The starting design was a nanobody whose three CDR loops were modelled against a bacterial DinB family protein. CDR1 and CDR3 rested mainly on the target's helices, while CDR2 also paired, backbone to backbone, with a target loop.

Target sequence: MNELASHLKQIQRAFEGEAWHGPSLMEALDGVDCHMAKRHHVQGVHSIWEIALHTVAWKRAVTHWLESREFTVDEADNFPKPEEGDDAEWEHVLNALRVAQAELLAVVARLTNEKLYQSPPGRETVYSDYLFGIVHHDLYHAGQISLLKKAAQVEFSGGGIK

Starting nanobody: QVQLVESGGGLVQAGGSLRLSCAASGSRIYIADVGWYRQAPGKQRELVAAITIGGVIEYADSVKGRFTISRDNAKNTVYLQMNSLKPGDTAVYYCNLKRWGTKGSEDYWGQGTQVTVSS

This is the structural model for those sequences.
């Protein structure tokens, strides 16, 4: 098992799951409907919907970095806010996340071990650090989503947070 | 039913500017990748500019620095500001919206708007 293969395995586990790391990103999103996703259950904290879209944005940006493609990021859209999202729109968000993951994995799989300690043109960060970042980012937000689901459960139990 | 309606095309002299608009209905643009493509006679349709979910923006090399893509999520509208136009920019410009359903990608296209740049 080479270093790249280990990165691929960890990237897949952080997203799809195995019991090893606690809830993965998609396991944390399991059972979340559009109503739970779009509400702000904790003051000063992004909704689950905003976090999901942010995670799509992050995977797209890293994919471009790994491909040495030129792009910019509109920071105003980094946590896009739904206004009146429904179940169909929420399903499209979840599918966009799955596609962003699959495209990212395909780019990572085309790297070589020799490239891991090189940087994309114009960047100081080495490829290996981007690959660790993918894992850390998914688990960080999976933790946030898991807490927000519990906050939503308290709200529905009549203990509403004001 | 997703519909995309382009507007803002026309005839303009070289060095001039145009702003294209694409009004979307039946889908919100913030959950999709949106972009502008163009097709000149006898040529293949090519990407001009795209903006993805979460704001990742790309441009074709031939338009970098001259064209700016943007969107207004509240109006559900995508824009293309085209400055310093050249005769080589003459084409039909198409708006595209791409999102992902349970069965794969869903691509939607507008009818196109003609841009003609005279020398």
């Amino acid at each position: 098992m080479n270093e790249l293969a280990s990165h691929l395995k960890q990237i897949q586990r952080a997203f799809e799951g195995e019991a090893w790391h606690g809830p993965s990103l998609m396991e944390a999103l399991d059972g979340v409907d559009c109503h739970m996703a779009k509400r702000h259950h904790v003051q000063g904290v992004h909704s689950i919907w905003e976090i999901a879209l942010h995670t799509v944005a992050w995977k797209r940006a890293v994919t471009h970095w790994l491909e040495s493609r030129e792009f910019t990021v509109d920071e105003a859209d980094n946590f896009p806010k739904p206004e009146e999202g429904d179940d169909a729109e929420w399903e499209h968000v979840l599918n966009a996340l799955r596609v962003a993951q699959a495209e990212l994995l395909a780019v990572v799989a085309r790297l070589t071990n020799e490239k891991l300690y090189q940087s994309p043109p114009g960047r100081e960060t080495v490829y290996s650090d981007y690959l660790f970042g993918i894992v850390h980012h998914d688990l960080y937000h999976a933790g946030q989503i898991s807490l927000l689901k519990k906050a939503a459960q308290v709200e529905f139990s009549g203990g509403g947070i004001k | 039913q997703v519909q995309l309606v382009e507007s803002g095309g026309g005839l303009v002299q070289a060095g001039g500017s145009l702003r294209l608009s694409c009004a979307a209905s039946g889908s919100r643009i913030y959950i999709a990748d949106v972009g502008w493509y163009r097709q000149a006679p006898g040529k293949q349709r090519e990407l001009v500019a795209a903006i993805t979910i979460g704001g990742v923006i790309e441009y074709a090399d031939s338009v970098k620095g001259r064209f700016t893509i943007s969107r207004d999520n509240a109006k559900n509208t995508v824009y293309l500001q085209m400055n310093s136009l050249k005769p080589g920019d003459t084409a039909v410009y198409y708006c595209n919206l791409k999102r992902w359903g349970t069965k794969g990608s869903e691509d939607y296209w507008g009818q196109g708007t003609q841009v003609t740049v005279s020398s």

All structures and binding changes here were computational predictions, not observations. Residues are numbered sequentially along each chain, not by an antibody scheme, and belong to the nanobody unless assigned to the target.

## Ala32Gly and Thr52Asp

Ala32 had no steady contact, and Thr52 only grazed target Arg60. The mutant carrying Ala32Gly and Thr52Asp was predicted to bind more weakly. Asp52 formed a salt bridge with target Arg60, but Tyr30 left target Leu53 and Asn73 lost its hydrogen bond to target Asp77. Added flexibility from glycine may have offset the new bridge.

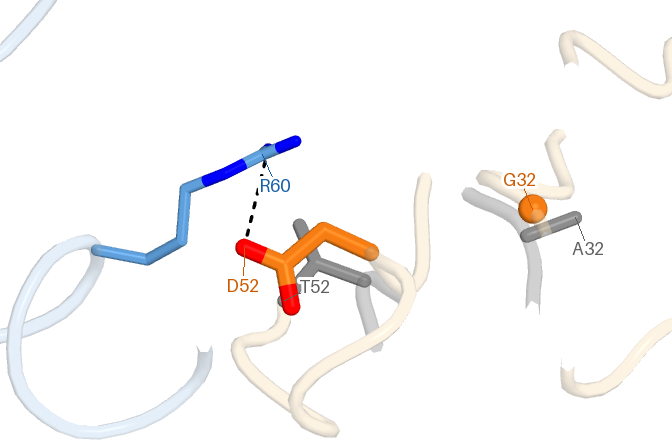
Thr52Asp and Ala32Gly near target Arg60, with old side chains gray, new ones orange and target residues blue. In every panel, a dashed line is a polar contact in that particular model; only those that persist from model to model count as bonds in the text.

## Ile53Leu, Ile57Pro and Arg99His

Ile53Leu altered a contact with target Leu53 and Val56, Ile57Pro a backbone partner of target Thr72, and Arg99His a neighbor of target His92. Predicted affinity decreased sharply, and no reliable pose emerged. Proline lacks an amide hydrogen and may have broken the backbone pairing.

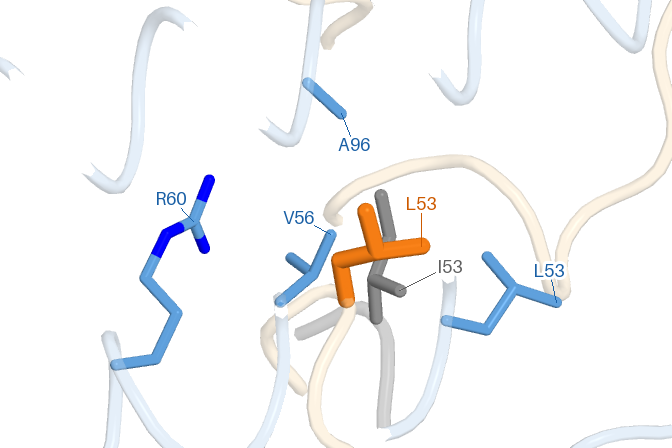
Ile53Leu, laid onto the earlier pose, with target Leu53, Val56, Arg60 and Ala96.

## Ile53Tyr and Val56Glu

Ile53Tyr returned to the same hydrophobic patch, while Val56Glu replaced a side chain lying against target Ala61, His64 and Phe71. The pair was computed to be highly unfavorable, leaving the pose uncertain. Both swaps put polar groups on largely nonpolar surfaces, a plausible cost.

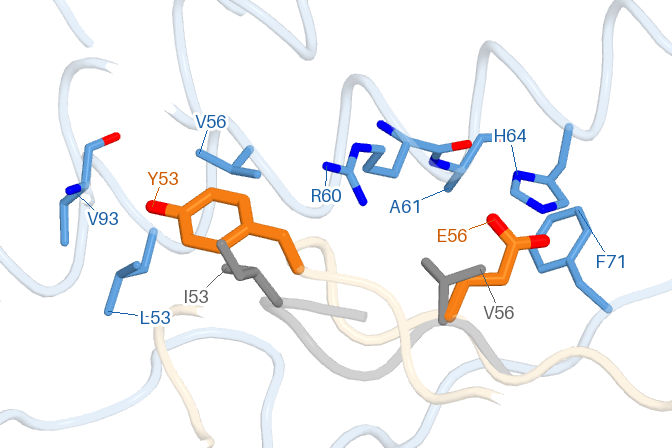
Ile53Tyr and Val56Glu, laid onto the earlier pose, with target Leu53, Val56, Ala61, His64 and Phe71.

## Ile53Met and Glu58Tyr

Ile53Met was combined with Glu58Tyr, which replaced a hydrogen-bond partner of target His64 that also bridged to target Arg69. The modelled interaction got weaker. Met53 traded target Val56 for target Val93 and Ala96. Tyr58 kept the hydrogen bond and reached target Phe71, but this extra packing perhaps could not repay the lost salt bridge.

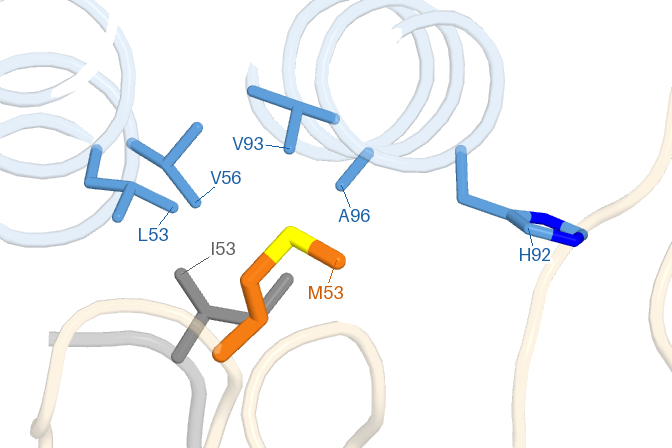
Ile53Met with target Leu53, Val56, Val93 and Ala96.

## Val56Leu and Arg99Glu

Before Val56Leu and Arg99Glu, the valine touched target Ala61, His64 and Phe71, and the arginine target His92. This mutant was predicted to bind much more tightly and became the running best. Leu56 left target His64 but added target Ala57, Arg60 and Val73, while Glu99 only brushed target His92. The longer leucine probably filled the space between helix and loop better, although the charge reversal may also have contributed.

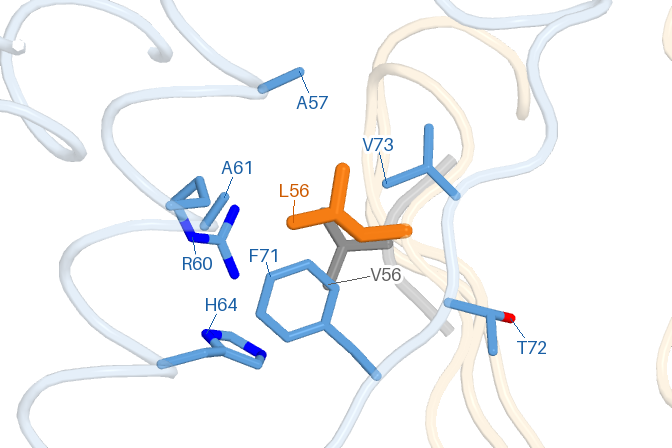
Val56Leu with target Ala57, Arg60, Ala61, Phe71 and Val73.

## Tyr30Trp and Gly55Asn

Tyr30Trp enlarged a ring touching target Leu53, Lys81, Pro82 and Glu89, and Gly55Asn changed a backbone partner of target Asp74. Predicted affinity decreased. Trp30 kept a hydrogen bond to target Glu89 but shifted toward target Glu83 and Glu84, while Asn55 met target Pro80 and lost the backbone bond. The larger residues apparently disturbed the fit.

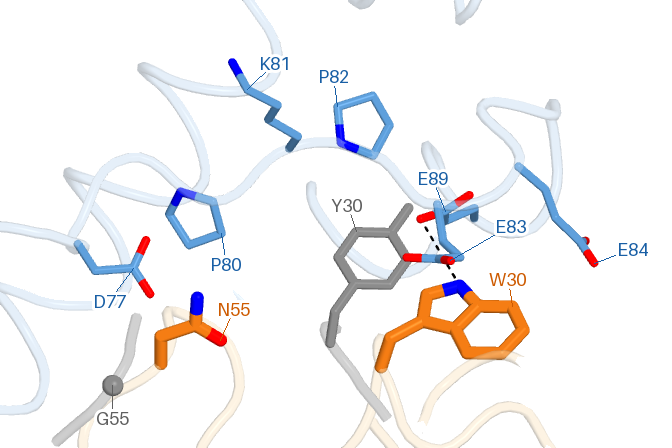
Tyr30Trp and Gly55Asn with target Pro80, Pro82, Glu83, Glu84 and Glu89.

## Ile31Ser and Asp33Ser

Ile31 sat against target Leu53, Glu89 and His92, and Asp33 formed a salt bridge with target Arg60. With Ile31Ser and Asp33Ser, the modelled interaction got far weaker and the pose became doubtful. The small, neutral serines presumably supplied neither the packing nor the charge.

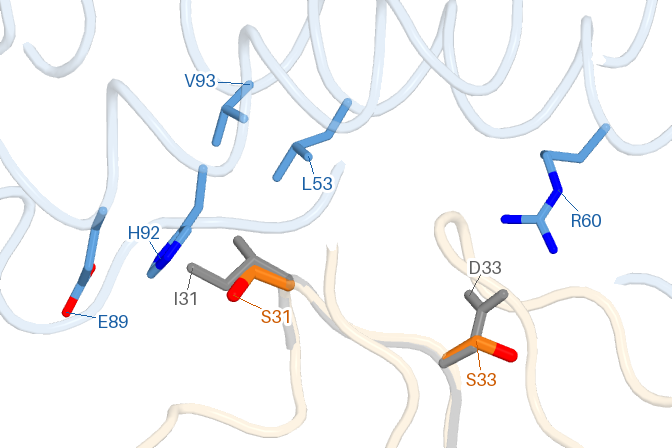
Ile31Ser and Asp33Ser, laid onto the earlier pose, with target Leu53, Arg60, Glu89 and His92.

## Ile31Gln and Leu56Trp

Ile31Gln changed the same CDR1 contact, and Leu56Trp replaced the leucine between target Ala57, Ala61 and Phe71. These swaps were computed to be strongly unfavorable, and the mutant could not be placed with confidence. Glutamine may have been too polar, tryptophan too bulky, or both.

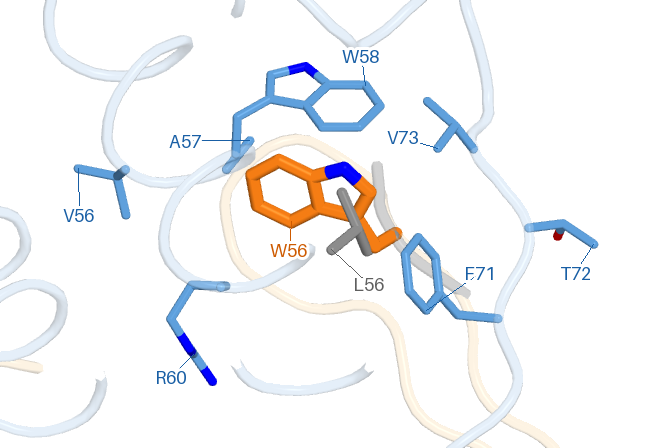
Leu56Trp, laid onto the earlier pose, with target Ala57, Arg60, Phe71 and Val73.

## Arg28Lys, Trp100Phe and Lys103Gly

Arg28Lys altered a contact with target Glu83 and Glu89, Trp100Phe one with target Arg60, Asn95, Ala96 and Val99, and Lys103Gly a residue with no steady partner. Predicted affinity increased, and all three were carried forward. Lys28 added a salt bridge to target Glu84, while Phe100 kept every partner except target Arg60. Better charge pairing may have helped, and the smaller ring seemed sufficient.

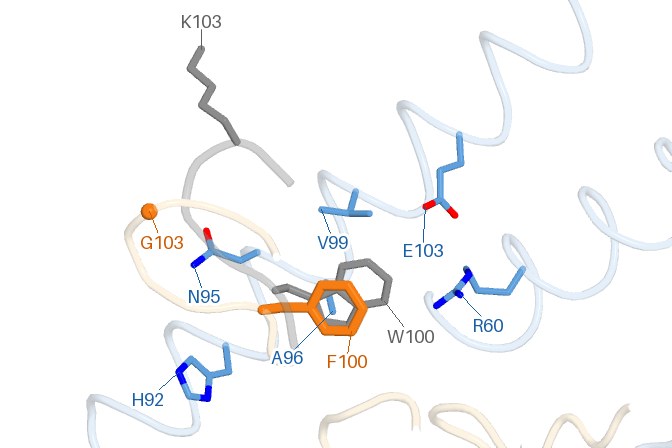
Trp100Phe and Lys103Gly with target Arg60, Asn95, Ala96 and Val99.

## Asp33Trp and Gly101Arg

Asp33Trp replaced the partner of target Arg60, and Gly101Arg a residue whose backbone bonded to target Asn95. The mutant was predicted to bind far more weakly, with no trustworthy pose. Loss of the salt bridge was one likely cause, and crowding by two large side chains another.

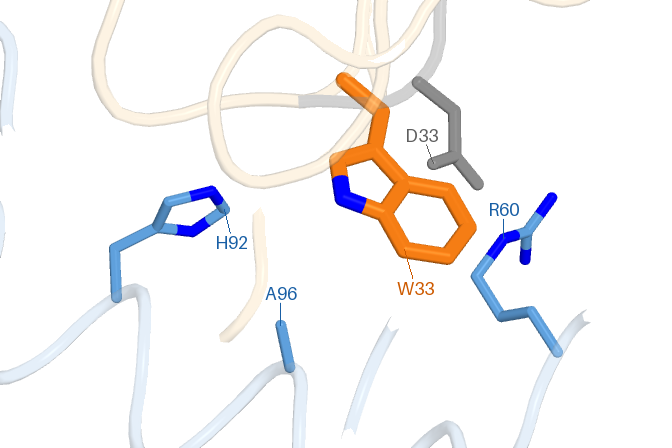
Asp33Trp with target Arg60, His92 and Ala96.

## Ile53Phe and Gly101Asn

Ile53 still touched target Leu53 and Val56, and Gly101 target Asn95, when Ile53Phe and Gly101Asn were made. A large decrease in affinity was predicted. Both residues kept their contacts and Phe53 added target Ala96, although Ile31 left target Leu53. These small changes did not explain so large a drop.

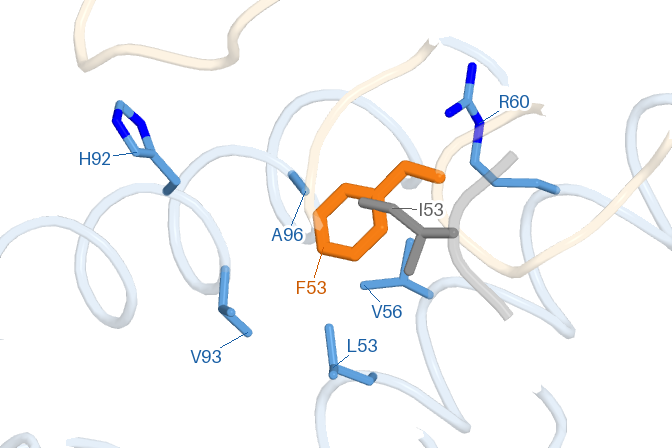
Ile53Phe with target Leu53, Val56 and Ala96.

## Thr52Leu and Gly101Pro

Thr52Leu changed a marginal neighbor of target Arg60, and Gly101Pro the backbone partner of target Asn95. The modelled interaction got stronger, making this the running best. Leu52 skimmed target Arg60 and His64, and Pro101 kept the backbone bond. Gly54 gained a hydrogen bond to target Asn78, and Glu58 one to target His64. Proline may have stiffened CDR3 in a useful shape, or leucine may have settled CDR2.

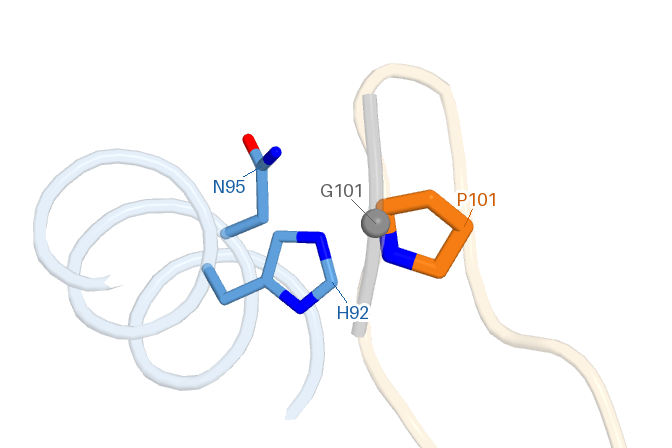
Gly101Pro with target His92 and Asn95.

## Asp33Glu, Leu52Asp and Glu99Arg

Asp33Glu lengthened the acid paired with target Arg60, Leu52Asp changed a light contact with target Arg60 and His64, and Glu99Arg restored the original residue beside target His92. The combination was computed to be very unfavorable and gave no dependable pose. Two neighboring acids may have repelled each other, though the reversal at position 99 could also have mattered.

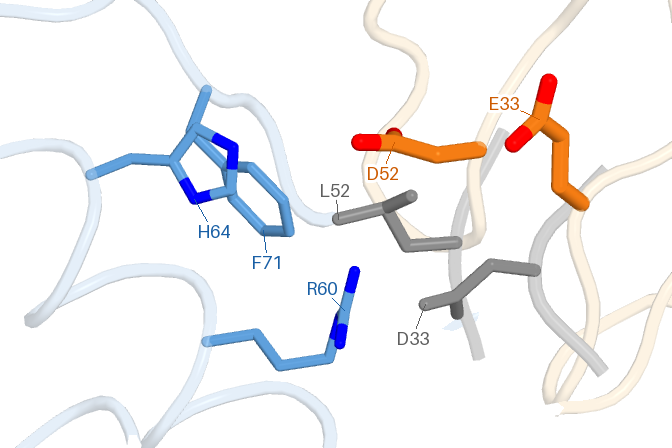
Leu52Asp and Asp33Glu with target Arg60, His64 and Phe71.

## Gly55His, Phe100Asn and Thr102Ser

Gly55His changed the backbone partner of target Asp74, Phe100Asn the ring on target Asn95, Ala96 and Val99, and Thr102Ser a hydrogen-bond partner of target Asn95. Predicted affinity decreased steeply. His55 bonded to target Asp77 instead, Asn100 lost target Ala96, and Ser102 merely grazed target Glu91. Both loops seemed to have lost part of their hold.

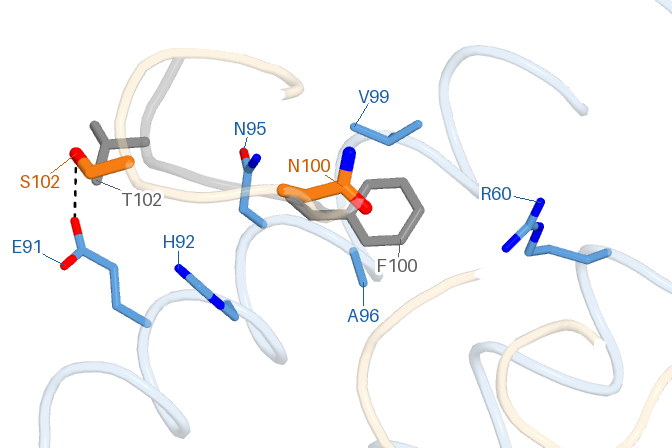
Phe100Asn and Thr102Ser with target Glu91, Asn95, Ala96 and Val99.

## Leu52Val, Phe100Ser and Pro101Val

Leu52Val shortened the side chain near target Arg60 and His64, Phe100Ser replaced the ring on target Asn95, Ala96 and Val99, and Pro101Val altered a backbone partner of target Asn95. Weaker binding was predicted. Val52 and Ser100 kept their neighbors, but both backbone bonds to target Asn95 disappeared, with Ser100 bonding to target His92 instead. A smaller side chain and a looser loop probably covered this helix less well.

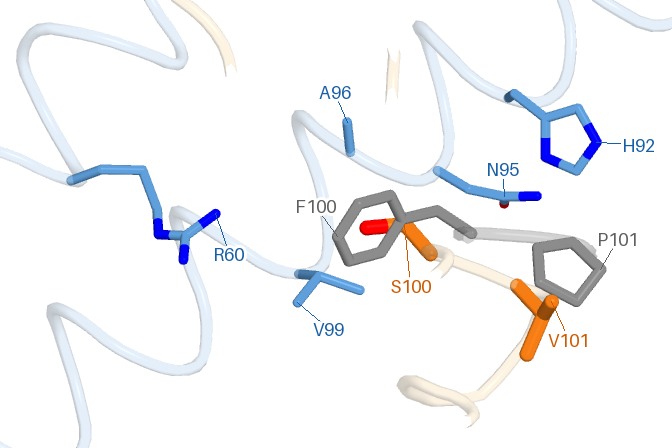
Phe100Ser and Pro101Val with target His92, Asn95, Ala96 and Val99.

## The resulting design

The best design overall carried Arg28Lys, Thr52Leu, Val56Leu, Arg99Glu, Trp100Phe, Gly101Pro and Lys103Gly. It had a confidently modelled interface and was predicted to bind much more tightly than the start.

Final nanobody: QVQLVESGGGLVQAGGSLRLSCAASGSKIYIADVGWYRQAPGKQRELVAAILIGGLIEYADSVKGRFTISRDNAKNTVYLQMNSLKPGDTAVYYCNLKEFPTGGSEDYWGQGTQVTVSS

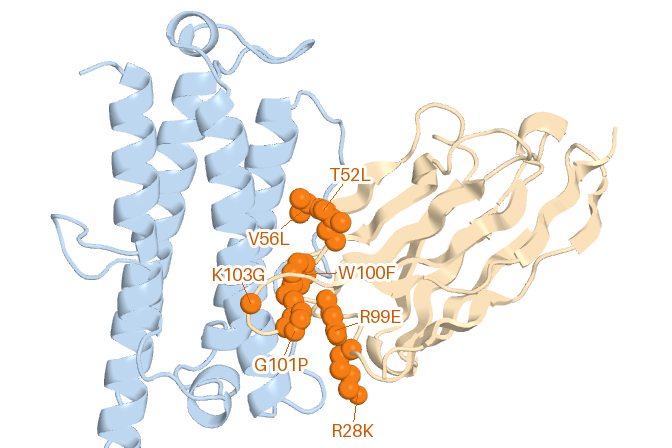
The final complex, with the target pale blue, the nanobody pale orange and side chains that differ from the start as orange spheres.

Because the swaps came in groups, individual preferences remained inferences. The predictions favored medium-sized aliphatic side chains at the center: Ile31 and Ile53 around target Leu53, and Leu56 between target Ala57, Ala61 and Phe71. On either side they favored aromatic rings, with Tyr30 by target Pro82 and Phe100 on target Ala96 and Val99. Complementary charges surrounded this packing, with Asp33 meeting target Arg60, Glu58 target Arg69, and Lys28 target Glu84. Gly55 and Ile57 preserved the backbone pairing with target Asp74 and Thr72, while Pro101 and Thr102 held target Asn95. Leu52 and Glu99 accompanied predicted gains despite modest contacts.

The predictions argued against replacing Ile53, Asp33 or Gly55, against polar residues at positions 31, 56 and 100, and against aspartate at 52, tryptophan at 56 or proline at 57. New contacts generally did not pay when established packing, salt bridges or backbone bonds were lost alongside them.